The target was a bacterial TIGR02391 family protein.

Target sequence: MRNVHPSLPPKVRKLFDDGHYAEATFEAFKYLDKLVSRHSGFKDSGYKLMMAALDGDQTGKPRIQLTPLNEVSEVDEQKGFRFVFAGSVWAIRNPRGHEHSVNDDIDTCLDHLGFISMLIRRLESAGYV

Starting minibinder sequence: RLTLDELMKLLAERFKEIMKDNGFSLDDDDIDPSDMTKLMKELMKEYRKIFDEYYEEEEEEAQ

All structures and binding effects described here were computed, and none was measured.

Step 1, K9R in the binder's first helix, ranked about level with the starting design and was not kept. Both lysine and arginine rested against target E77, so exchanging one long, positive side chain for another changed little locally.

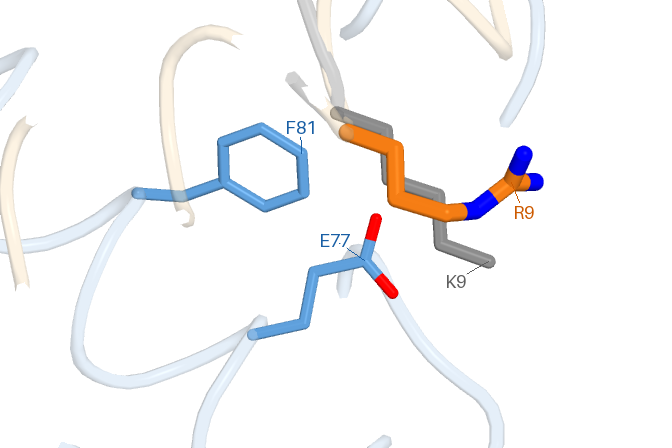
K9R beside target E77 and F81, with the old side chain in gray, the new one in orange and target residues in blue. In every panel, a dashed line is a polar contact in that particular model; the text counts only contacts that most of the models share.

In step 2, L43R in the binder's second helix was predicted to impair binding severely. Leucine had packed against target V84, whereas the arginine variant could not be placed confidently on the target. A charge was probably poorly tolerated against this nonpolar surface.

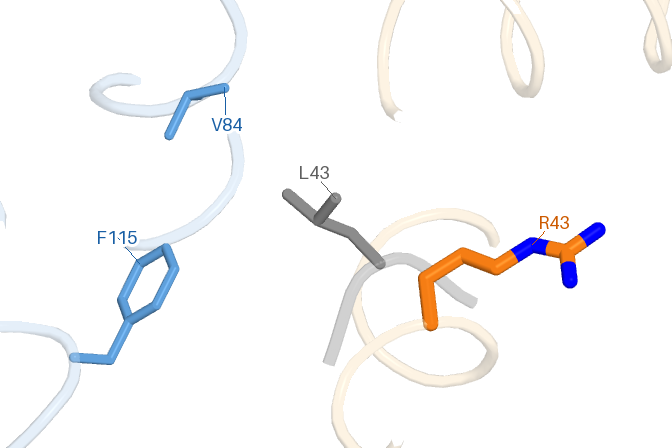
L43R with target V84 and F115.

M8E, in step 3, ranked lower than the starting design. From the first helix, methionine had reached target F81, M118, L119 and R122. Glutamate formed a salt bridge with R122 and still touched M118, but lost F81 and L119. The new charge pair apparently did not repay the lost hydrophobic packing.

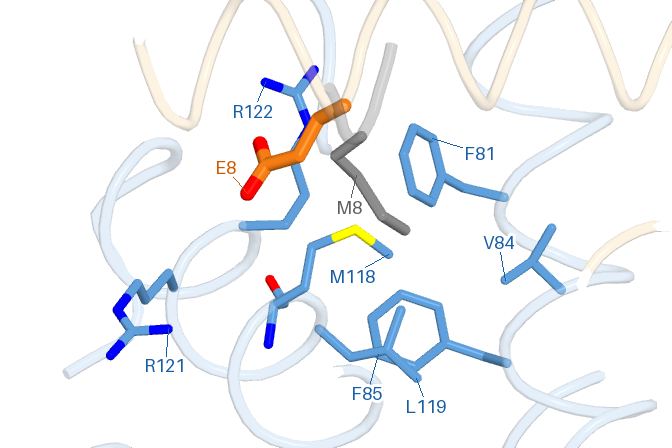
M8E among target F81, V84, F85, M118, L119, R121 and R122.

Step 4 tried L26R in the binder's loop, which was predicted to diminish binding. Leucine had lain against target D76, K79 and F83, while arginine only grazed K79. Binder D27 also lost its salt bridge to K79, and binder M36 its contact with F83. Placing a positive charge near the lysine may have unsettled the loop.

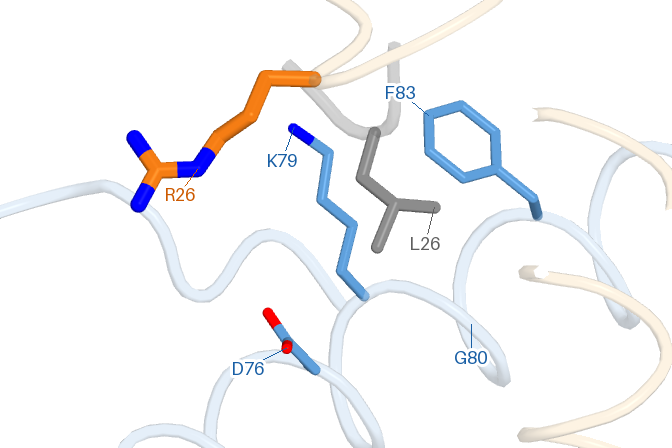
L26R with target D76, K79, G80 and F83.

L43P ranked lower in step 5, leaving the starting design still in front. As with arginine, the leucine's contact with target V84 gave way to an uncertain binding pose. Proline lacks the backbone NH needed for helical hydrogen bonding, so it may have distorted the helix as well as removing useful packing.

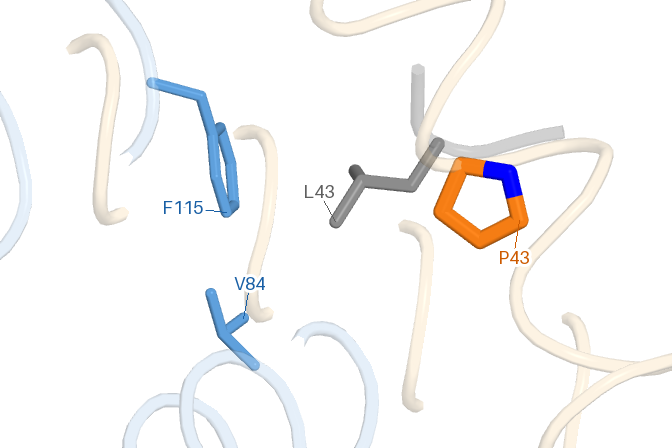
L43P with target V84 and F115.

Step 6, the loop mutation I31V, left the ranking essentially unchanged and was not adopted. Isoleucine had packed against target F83, and the shorter valine only brushed F83 and the target's Y47. A slightly smaller hydrophobic residue seemed sufficient here.

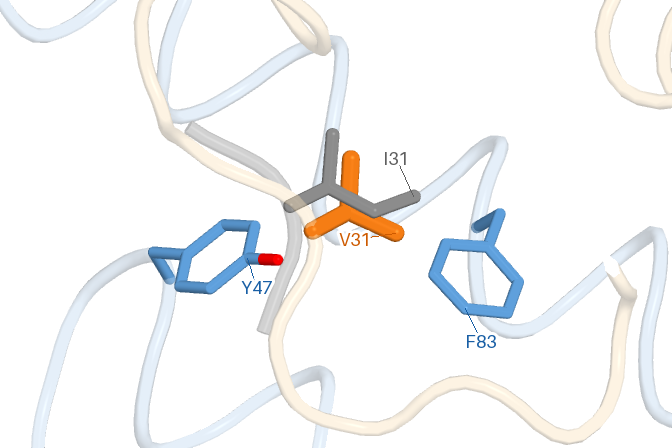
I31V near target Y47 and F83.

In step 7, D5Q made no appreciable difference to predicted binding and was set aside. Aspartate, early in the first helix, had only skimmed target R122, and glutamine made similarly marginal contact with target S125.

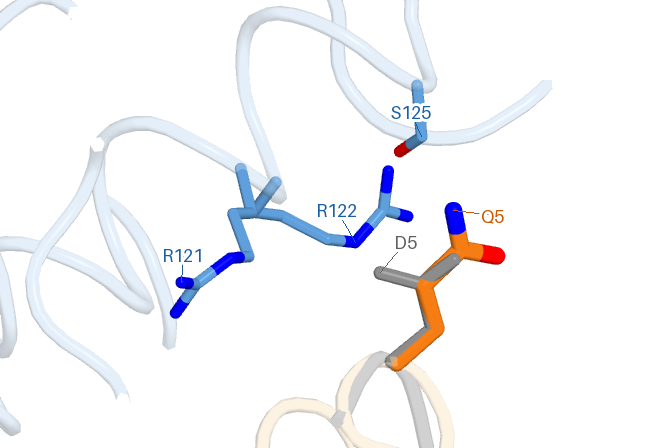
D5Q with target R121, R122 and S125.

P33K, in step 8, was predicted to improve binding and became the best design so far. Both proline and lysine packed against target W90 from the start of the second helix, so the contacts did not explain the gain. Lysine's long, flexible chain may have fitted the tryptophan ring better.

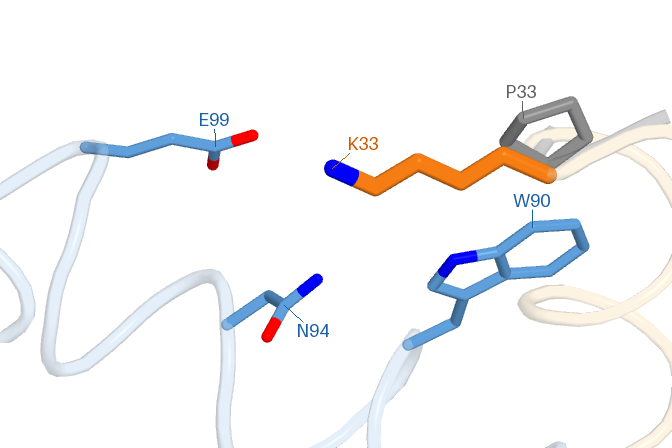
P33K with target W90, N94 and E99.

Step 9 added Y47R to that design, ranked about the same and was not kept. The binder's tyrosine had packed against target F115 and M118 and hydrogen-bonded to the backbone of G114 and F115. Arginine preserved the packing and the bond to G114, suggesting that another long hydrogen-bond donor could fill the role.

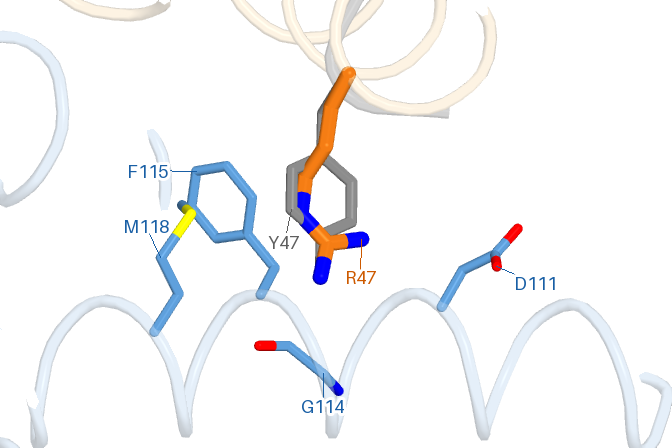
Binder Y47R with target D111, G114, F115 and M118.

Step 10 combined F15Y, M36D and Y47S, and ranked far lower than the best design so far. Binder F15 had covered target F83 and V84, M36 had met F83, G87 and W90, and Y47 had engaged G114, F115 and M118. The variant had no reliable pose. Making these packing residues more polar, and in two cases shorter, plausibly undermined the interface, though no single mutation could be blamed.

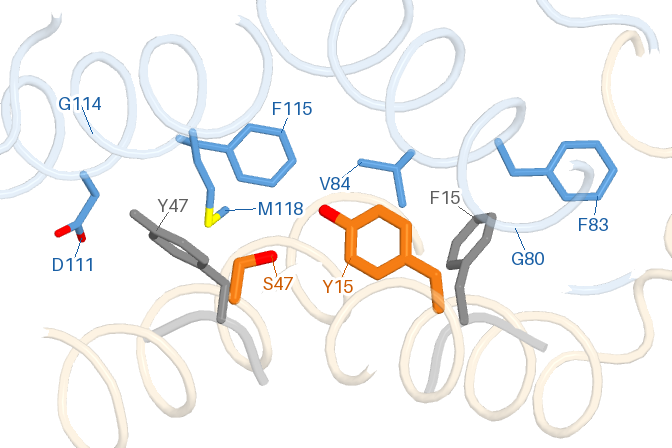
F15Y and Y47S with target G80, F83, V84, D111, G114, F115 and M118.

K16Q, in step 11, was predicted to be roughly neutral and was not carried forward. Lysine in the first helix had formed a salt bridge with target D76, while glutamine simply rested against it. That charge pair appeared dispensable.

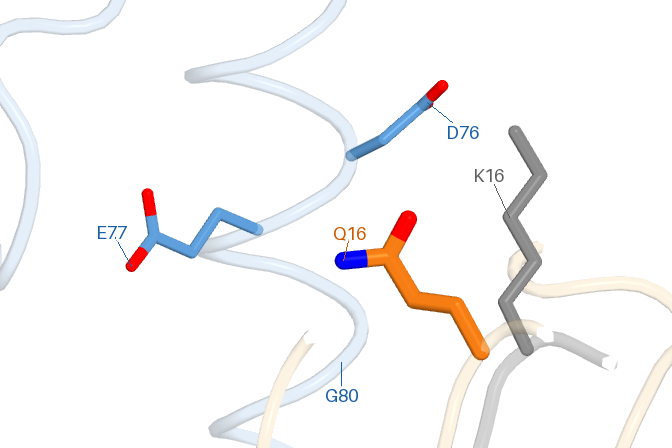
K16Q with target D76, E77 and G80.

In step 12, A12I and T37I together were predicted to boost binding, giving a new best design so far. In the first helix, alanine had touched target F81, and isoleucine extended to E77 and G80 as well. In the second, isoleucine added target W90 to threonine's contact with A91. Binder L11 lost contact with target M118, but broader nonpolar coverage probably outweighed this. Neither mutation was tested alone.

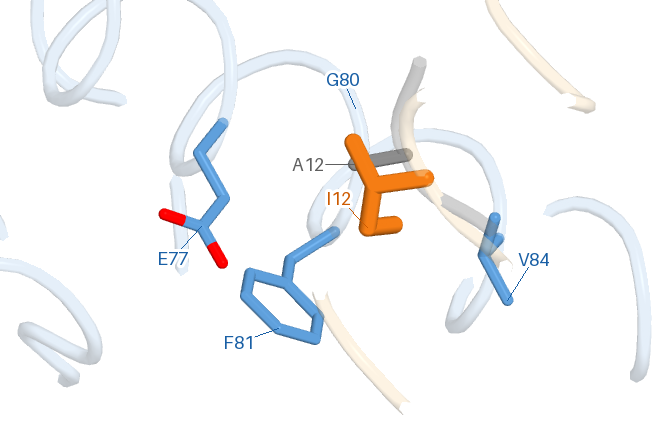
A12I with target E77, G80, F81 and V84.

Step 13 brought in K16N, D32S and I37L, which ranked higher again and were all kept. Asparagine replaced the salt bridge to target D76 with a hydrogen bond to its backbone. Serine in the loop, like aspartate, only grazed target W90, and leucine retained isoleucine's contacts with W90 and A91. Some packing elsewhere disappeared, including binder L7 on target M118 and binder M44 on target I92. The contacts did not reveal which mutation helped.

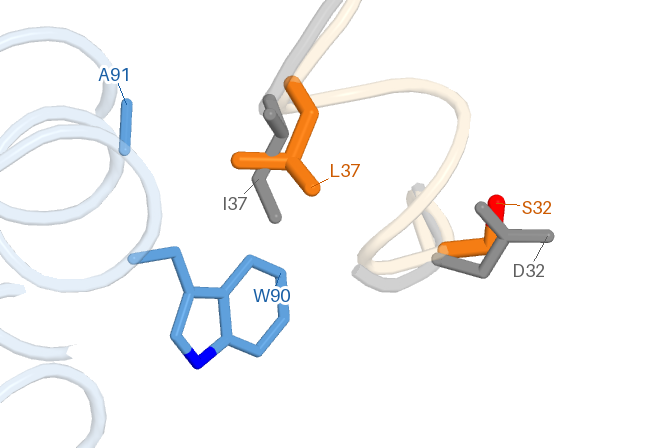
I37L and D32S with target W90 and A91.

I12V, F15W and L26F, combined in step 14, were predicted to diminish binding sharply. Valine kept target E77, G80 and F81 but no longer reached V84. Tryptophan added G80 to phenylalanine's contacts with F83 and V84, and position 26 stayed against D76 and K79. These modest shifts did not account for so large a drop, although the bulkier rings may have crowded the interface.

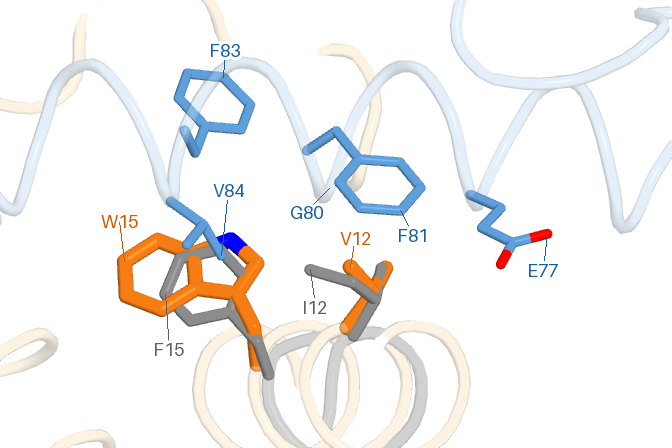
I12V and F15W with target E77, G80, F81, F83 and V84.

In step 15, I31S ranked far below the best design so far. Isoleucine had packed against target F83, whereas serine made no lasting contact. Binder L26 shifted from target D76 toward F83, and the salt bridges from binder D27 and D29 to target K79 and R82 both vanished. Since valine had been tolerated, a hydrophobic side chain at 31 probably helped hold the loop in place.

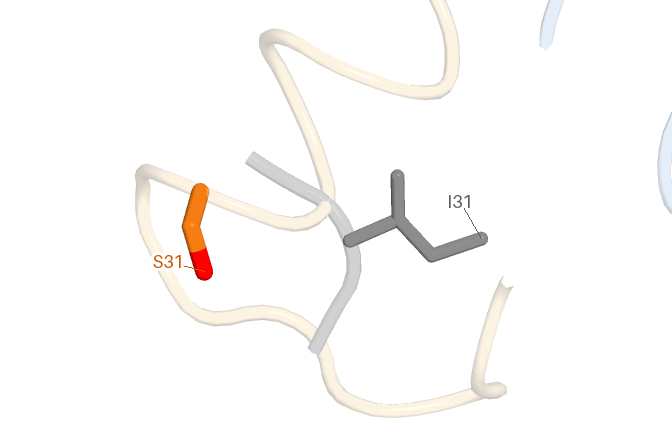
I31S, with the old binder laid onto the new pose and no target residue close enough to draw.

Step 16, M8I, was predicted to improve binding and became the best design so far. Methionine had been contacting target F81 and M118 in this background. Isoleucine kept both and also packed against R121 and R122, while binder D5 gained a salt bridge to R121. Taken with the glutamate result, this suggested that the site preferred nonpolar packing despite its flanking arginines.

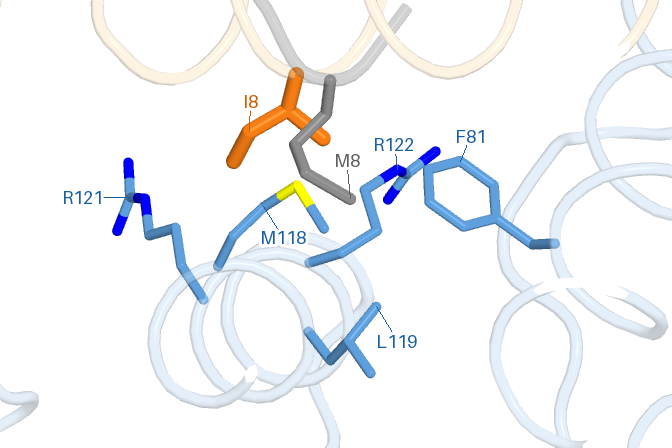
M8I with target F81, M118, L119, R121 and R122.

D52A and Y55R, in step 17, ranked about even with that design and were not retained. Both lay late in the second helix, where neither aspartate nor alanine at 52 held a lasting target contact. Tyrosine had packed against target N3, while arginine only brushed R2, and binder I8 lost contact with target R122. This end of the helix seemed tolerant of change.

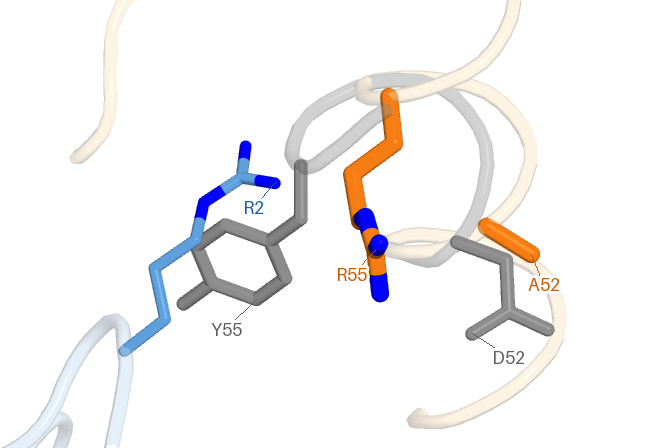
Y55R and D52A with target R2, the old binder laid onto the new pose.

The best design overall came from step 16 and carried M8I, A12I, K16N, D32S, P33K and T37L. It ranked far higher than the start, and its interface was predicted with confidence.

Final sequence: RLTLDELIKLLIERFNEIMKDNGFSLDDDDISKSDMLKLMKELMKEYRKIFDEYYEEEEEEAQ

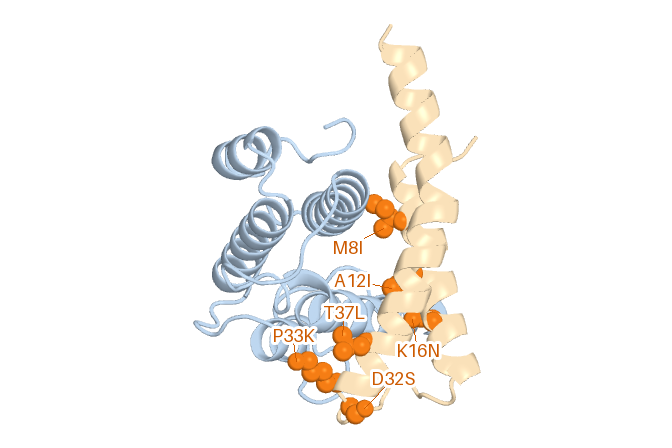
The final complex, with the target in pale blue, the binder in pale orange and side chains that differ from the start as orange spheres.

Against this target, the predictions favored broad hydrophobic coverage from both binder helices. On the first, they favored isoleucine at 8 against target F81 and M118, and retained I12 and F15 over G80, F81, F83 and V84. On the second, M36, L37 and M40 covered the surface around target G87, W90 and A91, with lysine preferred to proline at 33. Leucine at 43 met target V84 and F115, while position 47 accepted tyrosine or arginine, each able to pack and donate a backbone hydrogen bond.

In the loop, the predictions favored leucine at 26 and isoleucine or valine at 31, with binder D27 and D29 paired to target K79 and R82. Other salt bridges joined binder D5, R48 and E59 to target R121, D111 and R2, whereas position 16 did not need a charge.

The predictions argued against glutamate at 8, arginine at 26 or 43, proline at 43 and serine at 31. They also disfavored making 15, 36 and 47 more polar together, and enlarging 15 and 26 while shortening 12.